# Substitutions in a minibinder against thymidylate synthase

The target is thymidylate synthase from an unclassified Sphingomonas.

Target sequence: MLIHRQGEWLSAVIGSQSVMMSTETGNYLSLSRIGSRIWELIAQPISLSALCDRLMQDFDVHPDLCRTEVEAFLQALVKHQAVSLSSAAG

Starting binder: NKKKEKLYKFLLKILQKILAKKILNFYLKYGSIDALQTGSTDNSPAALAANALMREIGAEVKKILALA

The predicted pose of the binder on its target:
Amino acid sequence: MLIHRQGEWLSAVIGSQSVMMSTETGNYLSLSRIGSRIWELIAQPISLSALCDRLMQDFDVHPDLCRTEVEAFLQALVKHQAVSLSSAAG
Amino acid sequence: NKKKEKLYKFLLKILQKILAKKILNFYLKYGSIDALQTGSTDNSPAALAANALMREIGAEVKKILALA
């Protein structure tokens, strides 16, 4: 499964947090410290497992909790049309 | 058309700076950016200000990108 950025988004960083705004819809999201890092890491397509590996290098977090939190965050990004998920088979 | 693409990328950089400045000012006034989430129905002063700010920024984004 590959994670792709979707749409055109501006982002502004405040400390370790950030805000994203779509230039297409005007929708916006506030990102936590981990959410901001996820957004950076998906600038190029990346698999869920590779994303989690990178996050565990950057944060002291248990692998199962990391995956659960990442999946929940990605679903929020899909809901706001900031991310699409594709099969690696393609 | 490379000239339009170059202008568009330049305008995106300007919009990025405008967004960053306005969000920083909001953070300095309210102490957090948690009120800046889309879909909030909260009627607190911070949430109302956040909605107004993001509508203002969105309108400015549309205006500036129309120049490309």
């Amino acid at each position: 499964m590959l994670i792709h950025r979707q749409g055109e988004w501006l982002s502004a960083v405040i400390g370790s947090q950030s805000v994203m705004m779509s230039t297409e819809t005007g929708n916006y999201l506030s990102l936590s410290r981990i959410g901001s890092r996820i957004w950076e890491l998906i600038a190029q397509p990346i698999s869920l497992s590779a994303l989690c590996d990178r996050l565990m290098q950057d944060f002291d977090v248990h692998p199962d909790l990391c995956r659960t939190e990442v999946e929940a965050f990605l679903q929020a990004l899909v809901k706001h049309q900031a991310v699409s998920l594709s099969s690696a088979a393609g | 058309n490379k000239k339009k693409e170059k202008l568009y990328k330049f305008l995106l950089k300007i919009l990025q700076k405008i967004l960053a400045k306005k969000i920083l000012n909001f953070y300095l006034k309210y102490g957090s950016i948690d009120a800046l989430q889309t879909g909030s129905t909260d009627n607190s002063p911070a949430a109302l200000a956040a909605n107004a700010l993001m509508r203002e920024i969105g309108a400015e984004v549309k205006k500036i990108l129309a120049l490309a």

All structures and binding changes here are computational predictions, not measurements.

## Helix 1 and the loop

After Y27I, the first round's substitution, the binder is predicted to hold the target far more loosely than the starting design, our initial baseline. Y27, on the binder's helix 1, rests against target I14, whereas the isoleucine variant cannot be placed reliably. Isoleucine is hydrophobic too, so tyrosine's reach or flat ring may be what counts.

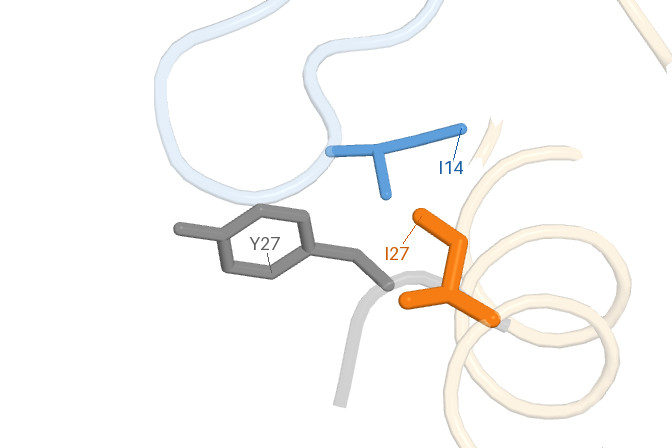
Y27I beside target I14, with the old side chain gray, the new one orange and target residues blue. Only one of the repeated predictions is pictured each time, with dashes for its possible hydrogen bonds; the text counts only contacts that most of the models share.

Due to Q16Y, the modelled interaction is severely undermined. Binder Q16 hydrogen-bonds from helix 1 to the backbone of target S11, and with tyrosine no convincing complex emerges. A strand's backbone has little freedom to adjust, so a bulky, rigid replacement probably cannot reproduce the amide's geometry.

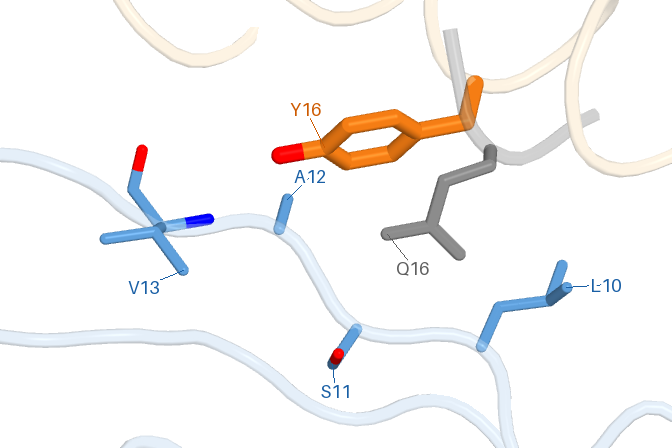
Q16Y laid onto the earlier pose, with target L10, S11, A12 and V13.

In the Y27R variant, the binder's predicted hold is much weaker. The ring that lay on target I14 is gone, and the binding arrangement becomes uncertain. Arginine has ample length, but its charged tip is presumably a poor partner for a hydrocarbon side chain.

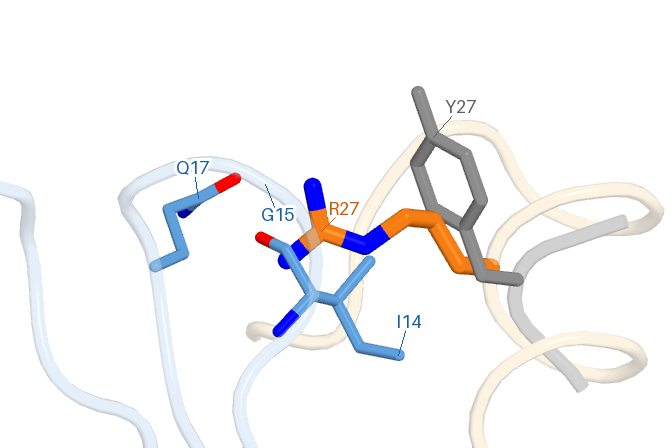
Y27R laid onto the earlier pose, with target I14, G15 and Q17.

As a variant of the baseline, D34H is expected to be a far weaker binder. D34, in the binder's loop, only grazes target Q17, and histidine yields no dependable structure. So slight a contact does not explain so large a loss.

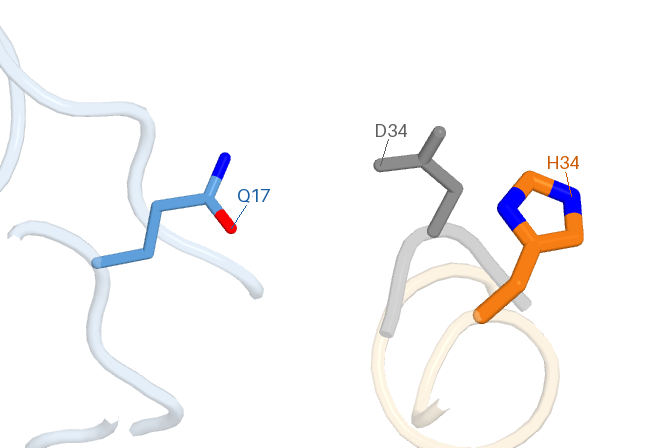
D34H beside target Q17.

The T38Q variant's affinity is estimated to be higher than the baseline's. In the binder's loop, T38 hydrogen-bonds to the backbone of target Y28, partly through its own backbone. Glutamine gives up the backbone-to-backbone link but still bonds to that backbone, and it now lies against target Y28 and L29. Its longer side chain may cover the strand better. T38Q is carried forward.

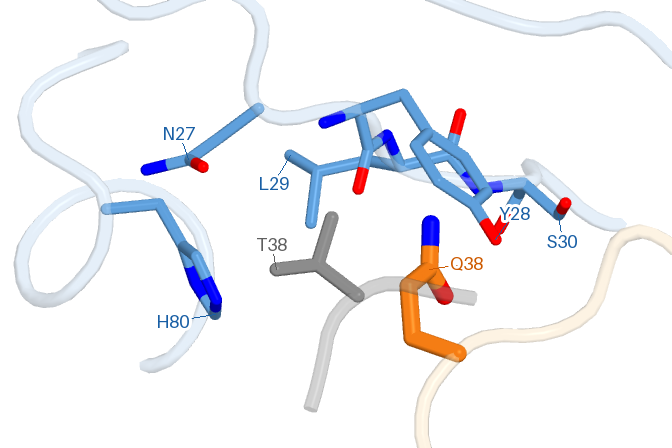
T38Q with target N27, Y28, L29, S30 and H80.

After Y8R, the binder is predicted to grip far more tightly than the baseline. On helix 1, Y8 touches and hydrogen-bonds to target E8, while arginine forms a salt bridge with it. Answering the carboxylate with a full positive charge is the likely source of the gain. The baseline now carries Y8R+T38Q.

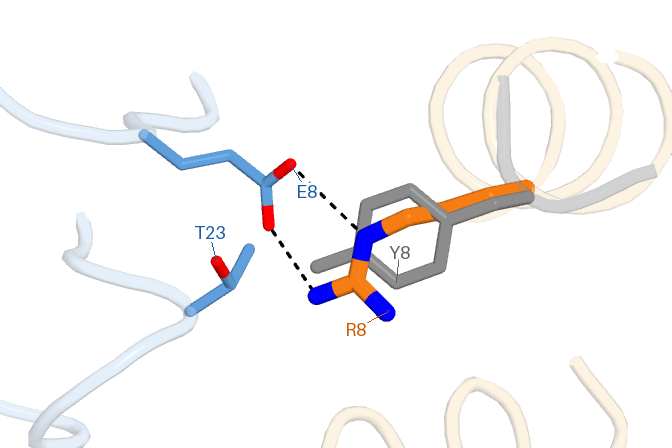
Y8R with target E8 and T23.

## Around target Y28

Due to Q37L, the computed interaction is greatly weakened. Binder Q37 hydrogen-bonds from the loop to target S30, and the leucine variant has no trustworthy placement. Leucine is similar in size but lacks the amide, which suggests that this spot needs a polar group.

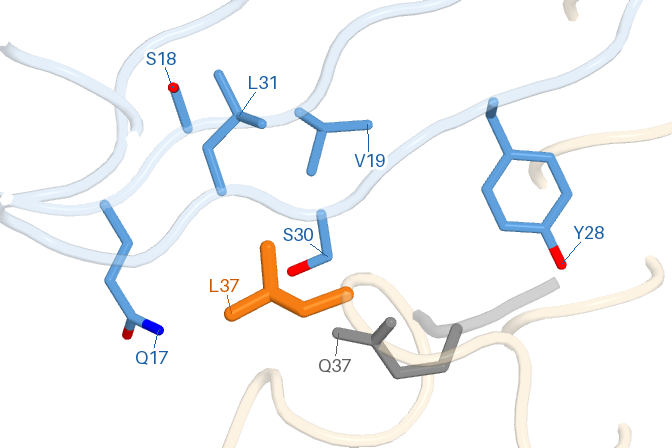
Q37L laid onto the earlier pose, near target Q17, V19, Y28 and S30.

In the Q38L variant, the modelled hold is weaker. In the current baseline, binder Q38 lies against target N27 and Y28, hydrogen-bonding to the former and to the backbone of the latter. Leucine retains only the packing on Y28, so the polar contacts appear useful in this version of the binder.

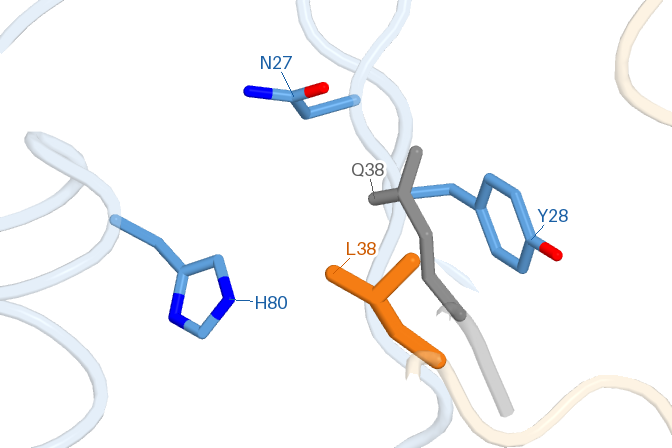
Q38L with target N27, Y28 and H80.

Q38V is predicted to be a weaker binder than the baseline. Valine also keeps just the packing against target Y28, and binder Q16 loses touch with target L10. Neither branched hydrocarbon seems to make up for glutamine's contacts here.

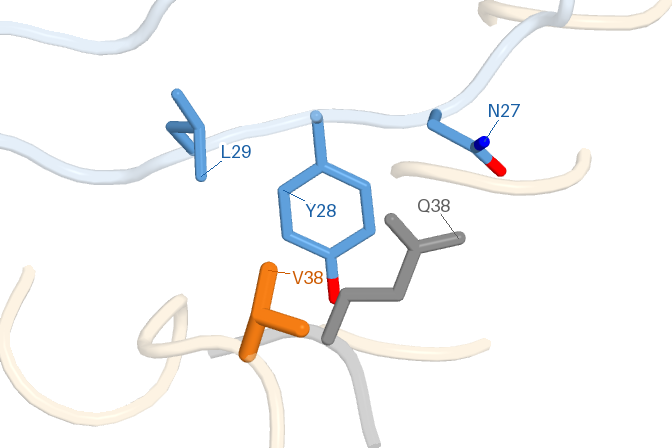
Q38V with target N27, Y28 and L29.

The M54Y variant's affinity is estimated to be far below the baseline's. M54, on the binder's helix 2, sits against target Y28, and tyrosine keeps that contact while adding a backbone hydrogen bond. Elsewhere, binder I23 and V61 gain contact with target A12 and M21, respectively, while binder Q16 and Q38 stop packing against target L10 and N27. The bulky ring may shift how the binder sits, and new contacts alone are no evidence of a better fit.

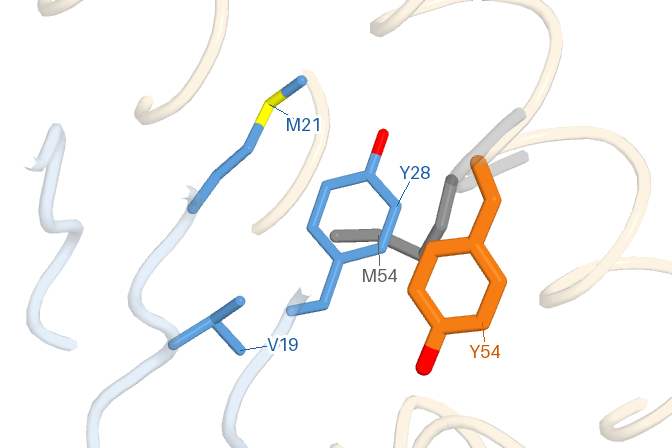
M54Y with target V19, M21 and Y28.

## The helices and loop along the target's strands

After L19T, the binder is expected to hold on far more loosely than the baseline. From helix 1, L19 spans target L10, S11 and A12, but the threonine variant finds no clear binding position. A shorter, more polar side chain probably leaves this largely nonpolar patch poorly covered.

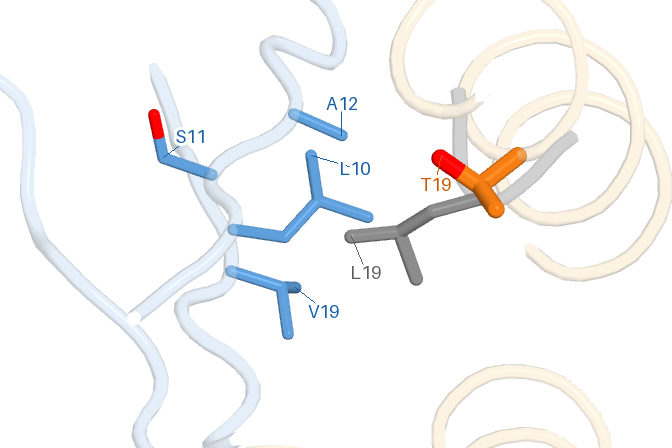
L19T with target L10, S11, A12 and V19.

Due to L65Y, the predicted interaction is badly undermined. L65 on the binder's helix 2 meets T23 in a target loop. Tyrosine may be too large there, although without a reliable structure for the variant, crowding remains a guess.

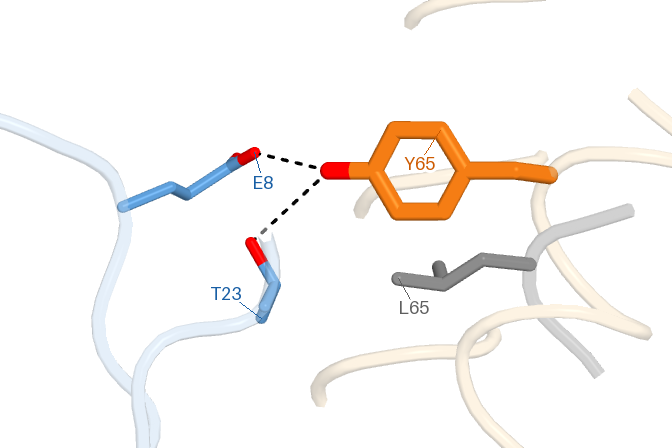
L65Y with target E8 and T23.

In the Q38G variant, the computed hold is much weaker. Glutamine's bonds to target N27 and Y28 give way to a faint contact with Y28. Binder I33 and L36 settle against target I14 and V19, respectively, while binder Q16 leaves target L10. Glycine removes the side chain and frees the backbone, so a looser loop could explain why it costs more than leucine or valine.

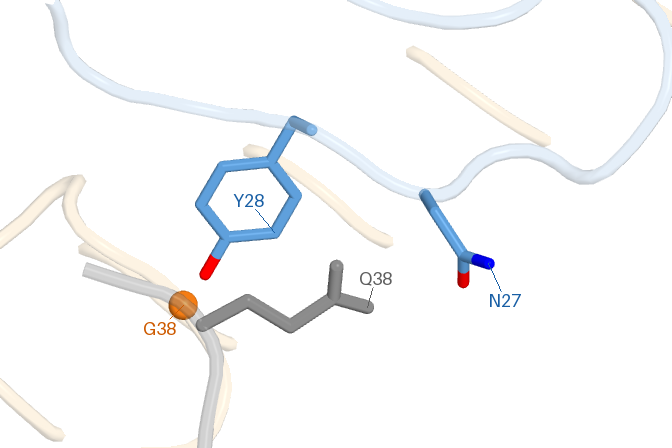
Q38G with target N27 and Y28.

As a variant of the baseline, Y27F is modelled as a weaker binder. Both rings rest on target I14, so the contacts do not reveal why the hydroxyl helps. The loss is milder than those seen earlier with isoleucine and arginine, consistent with a preference for an aromatic ring.

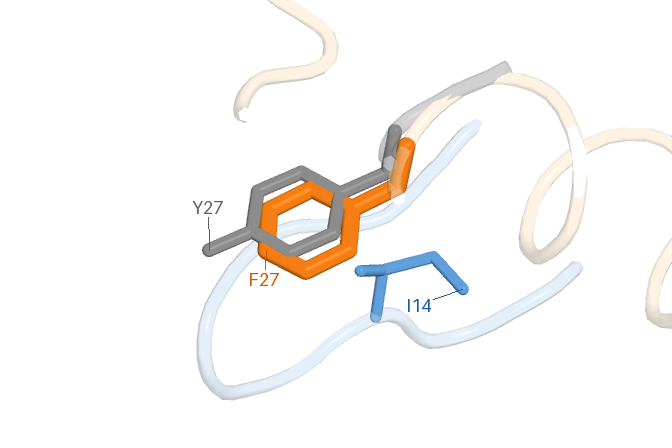
Y27F beside target I14.

The L19F+A20E+L36I variant's affinity is estimated to exceed the baseline's. On helix 1, F19 keeps leucine's contacts with target L10, S11 and A12 and extends to target V19 and M21. Binder E20 presses on target A12, where alanine only brushed A12 and I14. In the loop, L36 only skimmed target V19, Y28 and S30, whereas I36 packs against the first two and makes a backbone hydrogen bond to the third.

Binder I23 also gains target A12, and binder I33 gains target I14 and S18, while binder L12 and Q16 lose target L10. Fuller coverage of the strands plausibly explains the improvement, but no single substitution can take the credit. All three join the baseline.

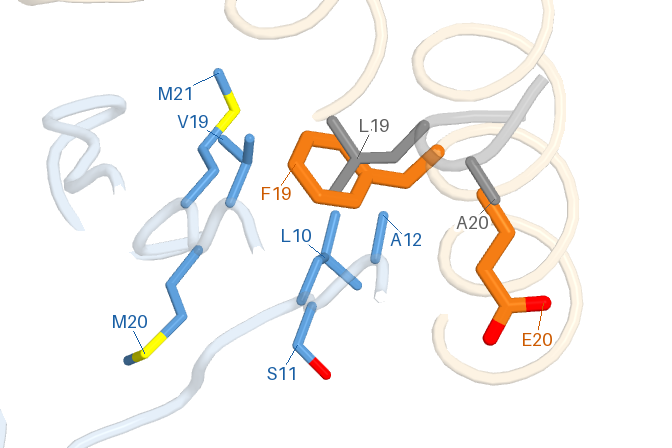
L19F+A20E with target L10, S11, A12, V19, M20 and M21.

After Q38A, the binder is predicted to hold on about as tightly as the new baseline. Alanine packs against target Y28 but loses glutamine's hydrogen bonds and its contact with target N27. Those bonds are therefore not always needed. Perhaps a small methyl group fits where branched side chains do not, or the previous round's substitutions make the position more forgiving. The baseline keeps Q38.

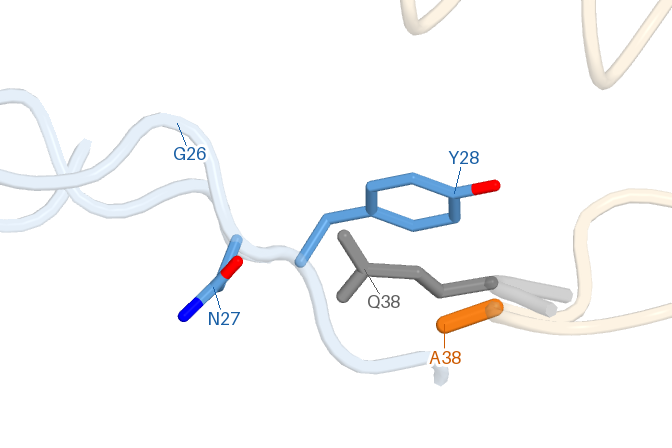
Q38A with target G26, N27 and Y28.

## Around target M21

With G58F, the modelled interaction is essentially undisturbed. G58 on the binder's helix 2 hardly reaches target M21, while phenylalanine lies across target M21, E24, T25 and G26. There seems to be room for a ring, but covering this partly polar surface may return little. G58 stays.

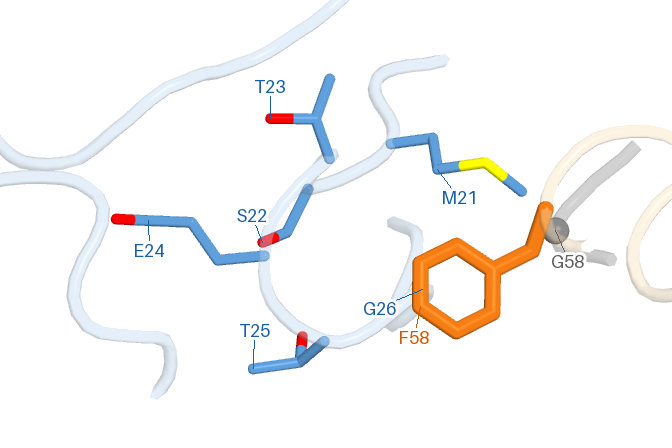
G58F with target residues M21 through G26.

In the F19Q variant, the predicted hold is far weaker. Binder F19 bridges target L10, S11 and A12 on one strand and V19 and M21 on another, and glutamine gives no credible complex. As with threonine, a polar side chain appears ill suited to this hydrophobic patch.

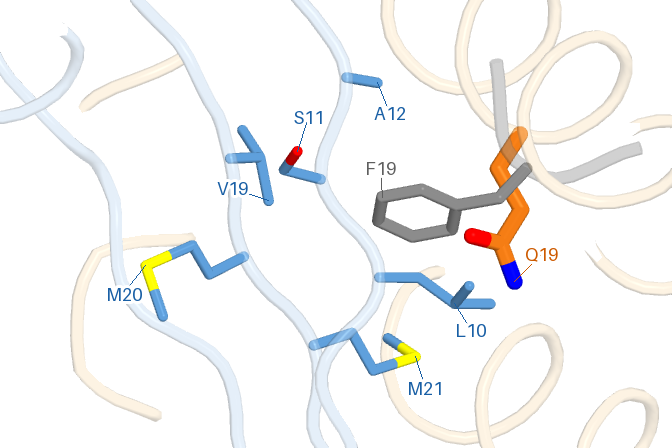
F19Q with target L10, S11, A12, V19, M20 and M21.

R8Q+F19Y+I57M is expected to be a far weaker binder than the baseline. R8Q removes the charge that pairs with target E8, F19Y adds a hydroxyl to the ring over the hydrophobic patch, and I57M alters a helix 2 contact with target M21. The variant cannot be positioned with confidence. The lost salt bridge and a buried hydroxyl are both plausible costs, but this round cannot divide the blame among the three substitutions, and none is kept.

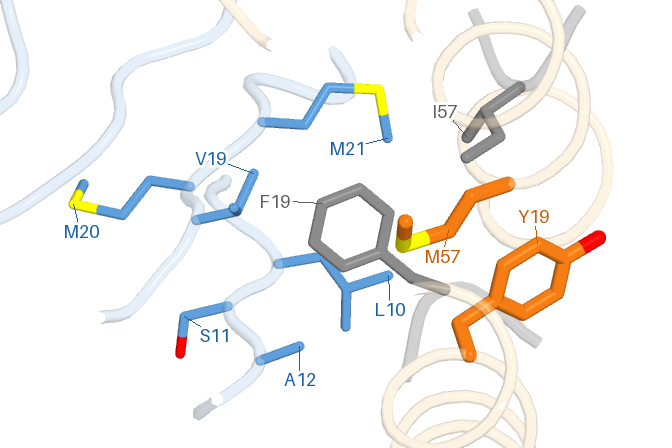
F19Y+I57M with target L10, S11, A12, V19, M20 and M21.

## What this target wants from a binder

The best design of the series carries Y8R+L19F+A20E+L36I+T38Q. It is predicted to bind far better than the start, and its interface is modelled with confidence.

Final binder: NKKKEKLRKFLLKILQKIFEKKILNFYLKYGSIDAIQQGSTDNSPAALAANALMREIGAEVKKILALA

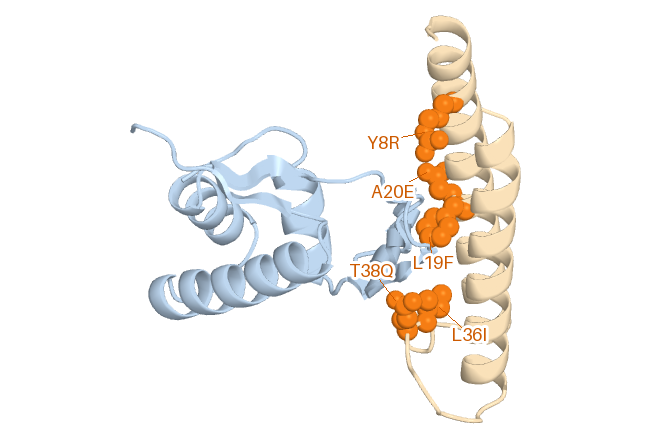
The final complex, with the target pale blue, the binder pale orange and side chains that differ from the start as orange spheres.

On the binder's helix 1, the predictions favor arginine at 8 to pair with target E8, glutamine at 16 to bond with the backbone of target S11, and tyrosine at 27 against target I14. Position 19 calls for a large nonpolar side chain over target L10, A12, V19 and M21, and the best design has phenylalanine there, together with binder E20 and I36.

In the binder's loop, they favor keeping D34 and Q37, with glutamine at 38 beside target N27 and Y28, although alanine does about as well in the final setting. On helix 2, they favor the existing nonaromatic side chains, M54 against target M21 and Y28 and L65 against target T23.

The changes predicted to be worth avoiding are polar residues at binder position 19, replacements for the tyrosine at 27, glycine or branched hydrocarbons at 38, and tyrosine at 16, 54 or 65. Extra contact alone, as with phenylalanine at 58, need not bring any predicted gain.